Our target was a bacterial DUF1902 domain-containing protein, possibly a single domain of it: MGKKAEIRLDILIKKEEDYFLAHCLQFDIVTTADTLEEVRKDIINLCRAHIEFSHEHDNLDYLFSPAPKEVWAEYLAMSKKEDCDVENTSFNDSPRMNPFTAQEVYCYA

The starting binder was this nanobody, numbered sequentially along its chain: DVQLVESGGGLVNPGGSLRLSCAASGRTFSDYSYGWFRQAPGKEREFVVAINRNGRTLDAVSLEGRFTISRDNAKNTVYLQINSLRPEDTAVYYCASRQEFYGALFRGERQADYWGQGTLVTVSS

Here is the predicted structure of the unmutated complex.
């Protein structure tokens, strides 16, 4: 009863020369880490915290702040490539915040 | 509270270079990520570059790598090196900061918690 709507997140992951970068498109949140495992965990933690903060402070009008169109175009192009991994994960951490899903796209070199 | 004071703006010729400084105070410098934004006359404030605690950076692709951010934790100062200056780079440049978690780099104006007052860069045309 009173369940919050599910939030769908799109996450672009890229390998840089010596680190990984993850970009959540709905929130325009970016992070980096040394490994793929770390950057996947870190971007999810940042997105979770963003949703929690928005609920705790009644700031839901500013929850969504989409990334630039160029990042969306890159994400969509990469999501169609055969060499790219598309992972979907669901999170339902608390009834006091929205459950969310994350589609992560990463292209192996 | 964090206070940010930009300096180094001025009038420069096209093709020139300029280094802006942002002195930070009030909180532990090394716990923050920093960014530079700019606002040209009649335009919205736009993202330029950002840097996290580990020195990792993110820049606006449209600026073609002409803008380089760096930080000096010993001096509590963030820098913006601007190369190959063009008349369209004329703007007020703002330093911004946010307490950093999970290696985050902020590029959205609303993600920043603290702002400087800005420093004007004018590139003659």
């Amino acid at each position: 009863m009173g369940k919050k709507a599910e939030i769908r997140l799109d996450i672009l992951i890229k390998k840089e020369e010596d680190y990984f970068l993850a970009h959540c498109l709905q929130f325009d949140i970016v992070t980096t880490a040394d490994t793929l495992e770390e950057v996947r965990k870190d971007i999810i933690n940042l997105c979770r915290a963003h949703i929690e903060f928005s609920h705790e402070h009644d700031n839901l009008d500013y929850l969504f702040s989409p990334a630039p169109k160029e990042v969306w175009a890159e994400y969509l192009a990469m999501s169609k490539k055969e060499d790219c991994d598309v992972e979907n994960t669901s999170f339902n951490d608390s009834p006091r915040m929205n459950p969310f899903t994350a589609q992560e796209v990463y292209c192996y070199a | 509270d964090v206070q940010l004071v930009e300096s180094g703006g001025g009038l420069v010729n096209p093709g020139g270079s300029l280094r802006l400084s942002c002195a930070a105070s009030g909180r532990t410098f090394s716990d923050y990520s920093y960014g530079w934004f700019r606002q040209a006359p009649g335009k919205e404030r736009e993202f330029v570059v950002a840097i996290n605690r580990n020195g990792r950076t993110l820049d606006a692709v449209s600026l073609e790598g002409r803008f380089t951010i760096s930080r000096d934790n010993a001096k509590n100062t963030v820098y913006l090196q601007i190369n190959s200056l063009r008349p369209e780079d004329t703007a007020v440049y703002y330093c911004a900061s946010r307490q950093e978690f999970y290696g985050a780099l902020f590029r959205g104006e609303r993600q920043a918690d603290y702002w400087g007052q800005g420093t004007l860069v004018t590139v003659s045309s």

The site centred on the target's strand from Asp28 to Ala33, along with helix residues such as Leu46 and Tyr62 and nearby loops. The nanobody met it with CDR2 and CDR3. Nothing here was made or assayed; all structures and binding outcomes were computed. In each round, a script altered the best design so far, which we will call the reference.

We began with Gly103Ile and Arg107Lys, both in CDR3, and the result was a large predicted loss. The binder's Gly103 had hydrogen-bonded through its backbone to the target's Thr31, while Arg107 had formed a salt bridge with Asp28 and rested against Pro68. The variant could not be placed reliably on the target, so neither change could be singled out.

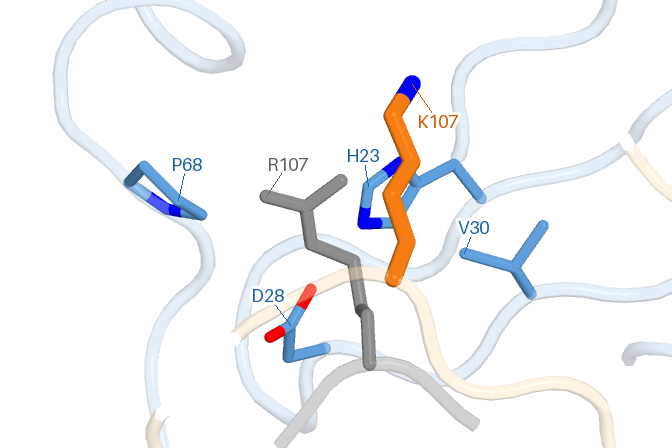
Arg107Lys near the target's Asp28, Val30 and Pro68, with the old side chain gray, the new one orange and target residues blue. Only one of the repeated predictions is pictured each time, with dashes for its possible hydrogen bonds; a bond that most other predictions lack is treated as absent in the text.

Round two paired Leu58Thr in CDR2 with Arg107Lys, and predicted binding was sharply reduced. Leu58 had lain against the target's Val30, and threonine offers less nonpolar surface. Lysine keeps arginine's charge but lacks its flat, branched tip. Either could have mattered, as the binding geometry was again uncertain.

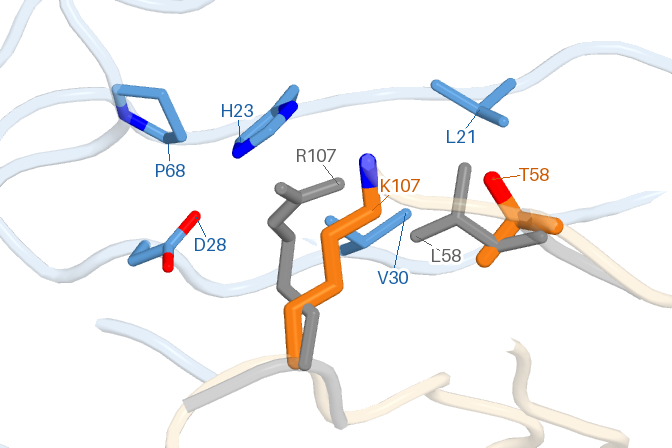
Arg107Lys and Leu58Thr, overlaid on the earlier pose, near the target's Leu21, Asp28 and Val30.

Next came Gly103Glu with Arg110Gly, predicted to be highly damaging. The first put a charged side chain where the binder's backbone met the target's Thr31; the second removed the CDR3 side chain that had leaned on its Tyr62. No dependable pose emerged.

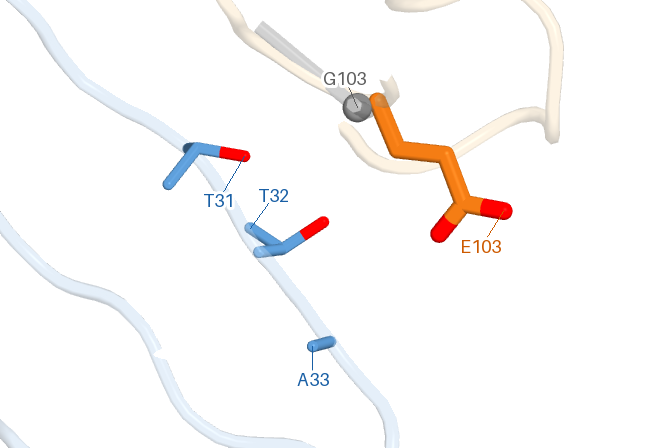
Gly103Glu, overlaid on the earlier pose, beside the target's Thr31, Thr32 and Ala33.

In round four, Asn52Arg alone was expected to give a much weaker binder. This CDR2 asparagine had hydrogen-bonded to the target's Thr32. With arginine the complex was no longer well defined, perhaps because so long a side chain could not fit close to the strand.

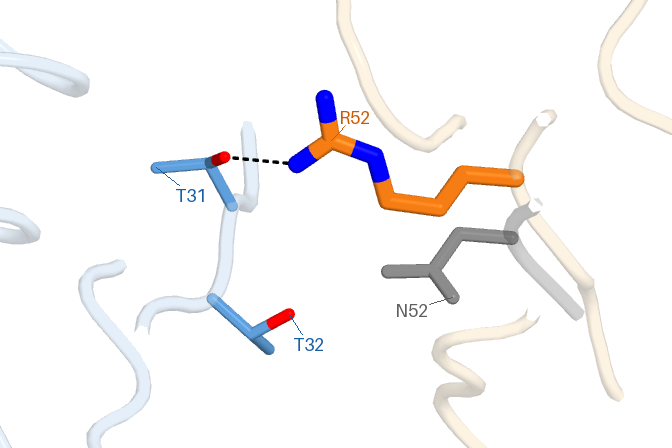
Asn52Arg beside the target's Thr31 and Thr32.

Leu105Phe together with Arg107Asn brought a large predicted loss. The binder's Leu105, in CDR3, had both touched the target's Val30 and hydrogen-bonded to it, backbone to backbone. A ring might have crowded that pairing, and asparagine could not supply a salt bridge to Asp28. With the pose unresolved, these remained guesses.

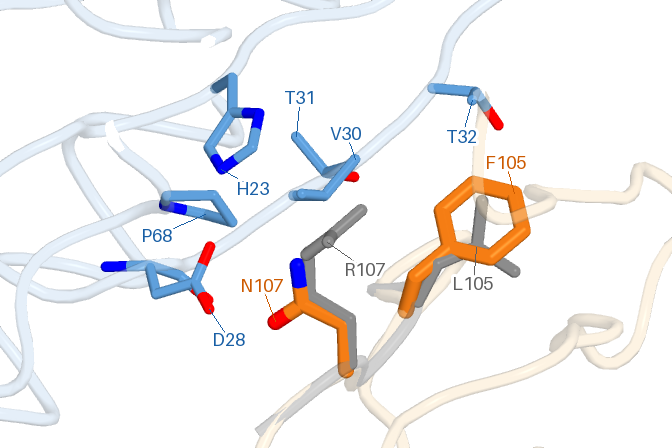
Arg107Asn and Leu105Phe, overlaid on the earlier pose, near the target's Asp28, Val30 and Thr31.

Round six tried Arg110Ala by itself, and the variant was predicted to bind more weakly. Arginine had reached the target's Tyr62, whereas alanine made no lasting contact. That suggested the long side chain contributed to the interface.

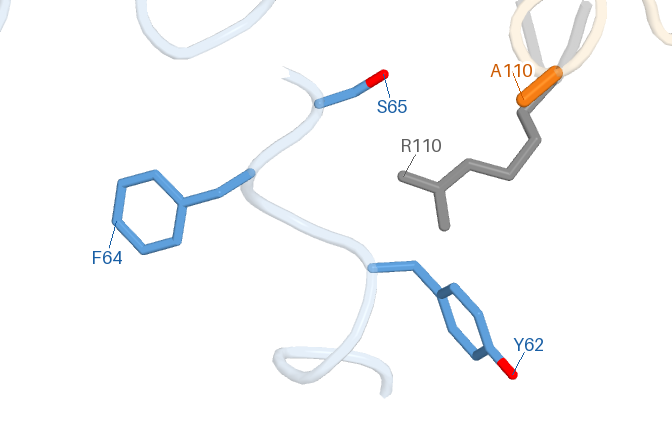
Arg110Ala near the target's Tyr62, Phe64 and Ser65.

Thr57Met, in CDR2, was predicted to be tolerated, with binding essentially unchanged. Threonine and methionine alike only grazed the target's Tyr19, so the longer side chain apparently found nothing more to hold. The reference kept its threonine.

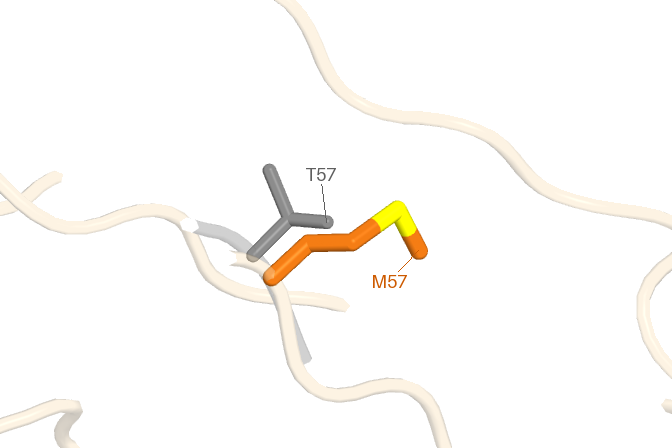
Thr57Met, with no target residue close enough to be drawn.

With Arg110Glu in round eight, predicted binding was reduced. Glutamate gave up the contact with the target's Tyr62 and merely brushed Ser65. Its negative charge may have been unwelcome near the target's Asp28 and Asp61. A new backbone hydrogen bond from the binder's Thr57 to the target's Tyr19 did not make up the difference.

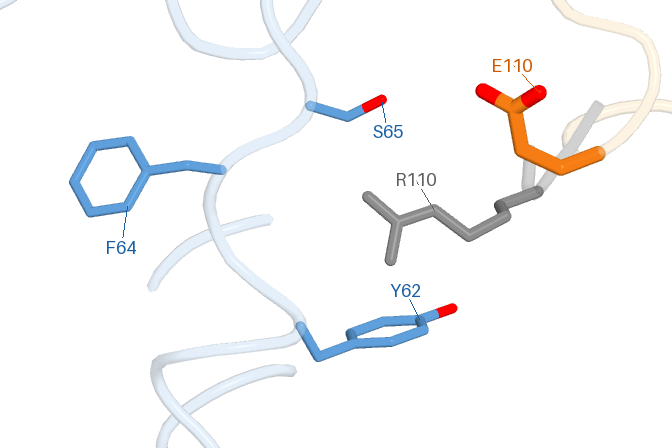
Arg110Glu near the target's Tyr62, Phe64 and Ser65.

The combination of Arg107Ser and Arg110Asp was predicted to bind far more weakly. Short side chains replaced the arginines that had engaged the target's Asp28, Pro68 and Tyr62, and the loop became more negative beside an acidic surface. No trustworthy pose was found, and the starting design remained the reference.

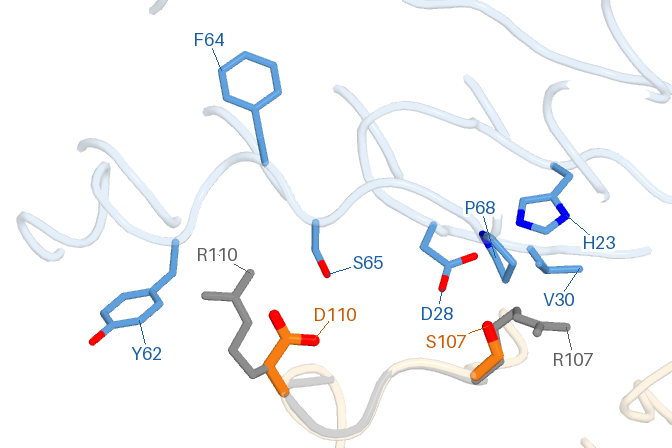
Arg107Ser and Arg110Asp, overlaid on the earlier pose, near the target's Asp28, Tyr62 and Pro68.

Round ten made the substitution Gly108Asn in CDR3, which was predicted to be advantageous. Glycine had made no persistent contact, but asparagine hydrogen-bonded to the target's Ser65. A small amide suits a serine hydroxyl, and it seemed to have put an idle position to use. This variant became the reference.

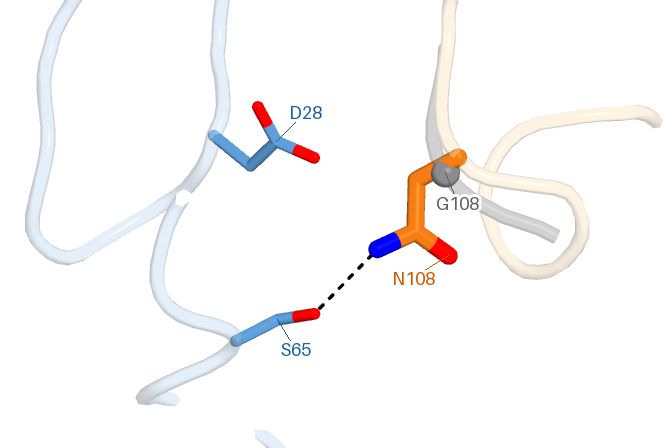
Gly108Asn near the target's Asp28 and Ser65.

Asn54Lys in CDR2 and Gln111His in CDR3 followed, for a predicted gain. Asn54 had been unengaged, whereas lysine formed a salt bridge with the target's Asp34. Gln111 had hydrogen-bonded to the backbone of the target's Asp28, and histidine bonded to that of Phe27 instead. Nearby, the binder's Asn108 switched from Ser65 to Asp28, while Arg110 gained a hydrogen bond to Ser65. The credit could not be divided, and both substitutions were carried forward.

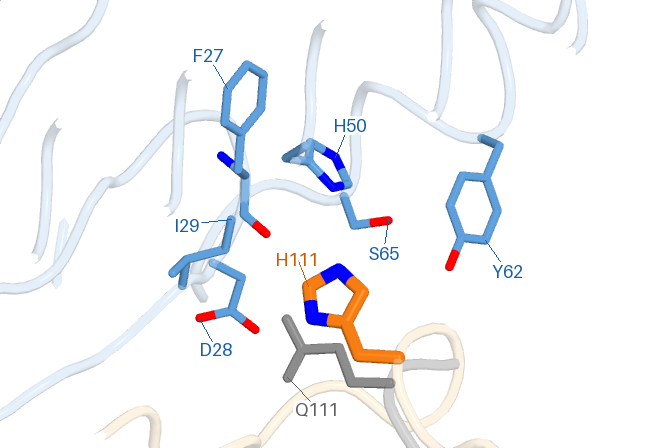
Gln111His among the target's Phe27, Asp28, Ile29 and His50.

In round twelve, Gly55Asp in CDR2 with Arg110Phe was expected to make a weaker binder. Position 55 stayed clear of the target either way. Arg110 had been hydrogen-bonding to the target's Ser65 and the backbone of Asp61 and Phe64, and phenylalanine, whose ring has no donor, lost all of this. That was the likelier cause, even though the binder's Asn108 recovered its bond to Ser65.

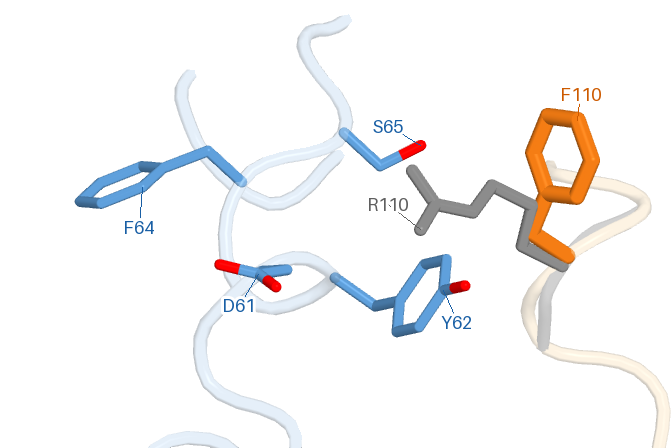
Arg110Phe near the target's Asp61, Tyr62, Phe64 and Ser65.

Phe101Tyr and Arg110Tyr, both in CDR3, were together predicted to be damaging. Either ring at 101 only skimmed the target's Leu46. Tyrosine at 110 held no stable contact despite its hydroxyl, which suggested that a rigid ring could not reproduce arginine's hydrogen bonds. The reference stayed as it was.

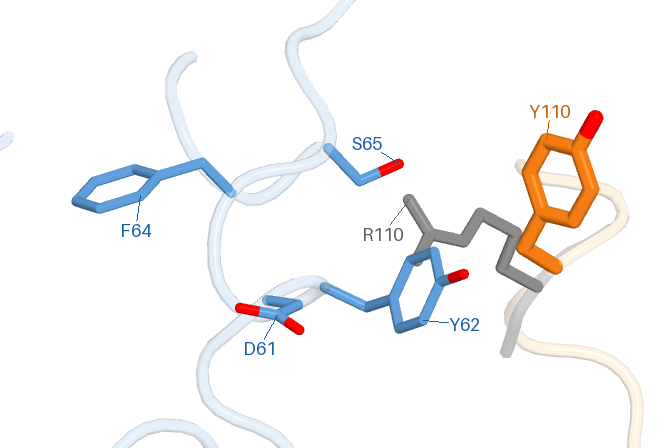
Arg110Tyr near the target's Asp61, Tyr62, Phe64 and Ser65.

Round fourteen combined Gly55Asp with Phe106Leu in CDR3, and predicted binding was improved. Neither position held a regular contact before or after, so direct interactions did not explain the result. Elsewhere, the binder's Arg56 settled against the target's Thr32 and His111 against His50, while the hydrogen bond to Ser65 passed from Arg110 to Asn108. The loops may have shifted subtly. Both substitutions entered the reference.

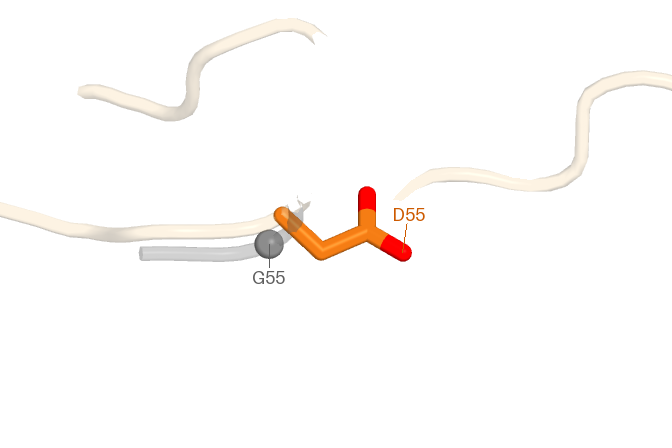
Gly55Asp, with no target residue close enough to be drawn.

For Arg56Leu in CDR2 with Arg110Leu, the outcome was a predicted loss. Leu56 still lay against the target's Tyr19 and Thr32 but forfeited the salt bridge to Asp34. Leu110 scarcely reached Ser65, where arginine had rested on both Ser65 and Tyr62. The binder's Leu105 and His111 also slipped off Val30 and His50, respectively. A new salt bridge between its Lys54 and the target's Glu38 did not compensate.

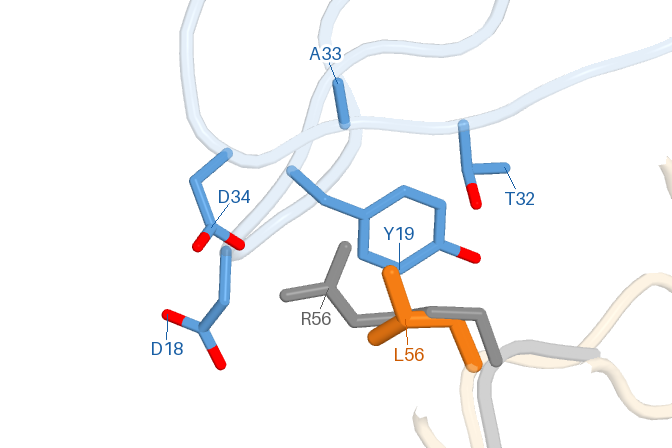
Arg56Leu near the target's Tyr19, Thr32 and Asp34.

Gly103Pro with Arg107His was predicted to bind much more weakly. Proline kept the backbone hydrogen bond to the target's Thr31, but the binder's neighbouring Tyr102 lost its own. His107 touched the target's Asp28, Ile29 and Val30, yet left Pro68 and offered Asp28 a hydrogen bond in place of the salt bridge. In CDR2, Arg56 and Leu58 came away from Thr32 and Val30, though Lys54 gained a salt bridge to Glu38. Proline's rigidity, the lost charge, or both may have loosened the fit.

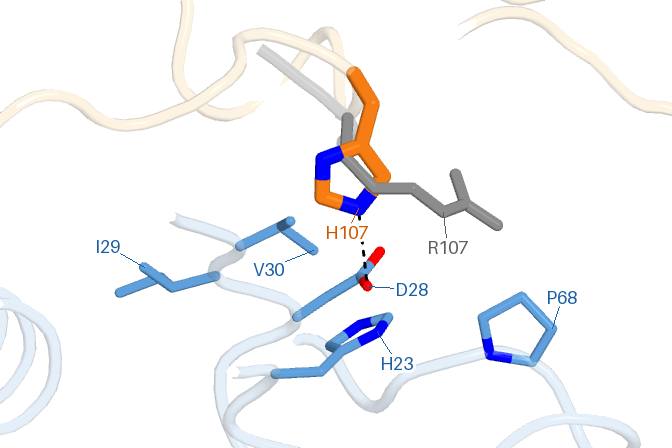
Arg107His near the target's Asp28, Ile29, Val30 and Pro68.

That left the design from round fourteen as the best overall: DVQLVESGGGLVNPGGSLRLSCAASGRTFSDYSYGWFRQAPGKEREFVVAINRKDRTLDAVSLEGRFTISRDNAKNTVYLQINSLRPEDTAVYYCASRQEFYGALLRNERHADYWGQGTLVTVSS

It carried Asn54Lys, Gly55Asp, Phe106Leu, Gly108Asn and Gln111His, and was predicted to bind far more tightly than the start, with a confidently modelled interface.

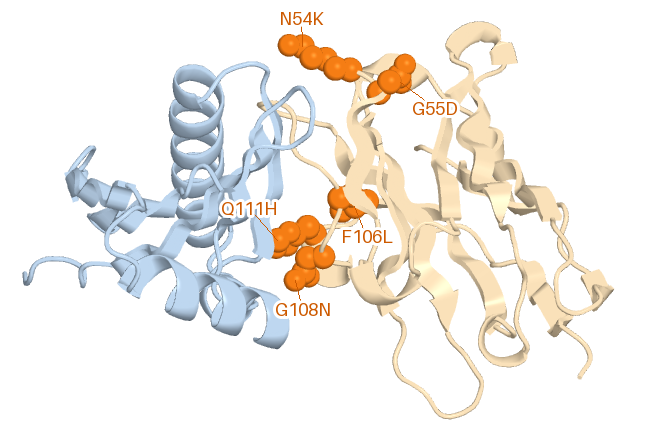
The whole final complex, with the target pale blue, the binder pale orange and side chains that differ from the start as orange spheres.

So what did this target want? The predictions favored a CDR3 whose Tyr102, Gly103 and Leu105 hydrogen-bonded through their backbones to the target's Thr31 and Val30. Around that core, the binder's Tyr102 and Ala104 covered the target's Leu46, and Leu58 and Leu105 gave Val30 nonpolar partners. Arginines at 56 and 107 answered the target's Asp34 and Asp28, and arginine at 110 reached Tyr62 and Ser65. A small amide at 108 was favored for bonding to Asp28 and Ser65. His111 met Phe27 and His50, although its benefit, like those of Lys54, Asp55 and Leu106, was never isolated.

The predictions argued against arginine at 52, and against short, acidic or hydrophobic replacements for Arg110. Every variant that altered Gly103 or Arg107 also suffered a large predicted loss, though always alongside a second substitution. What they favored was keeping the backbone pairing and the arginines intact while adding polar contacts at the edge.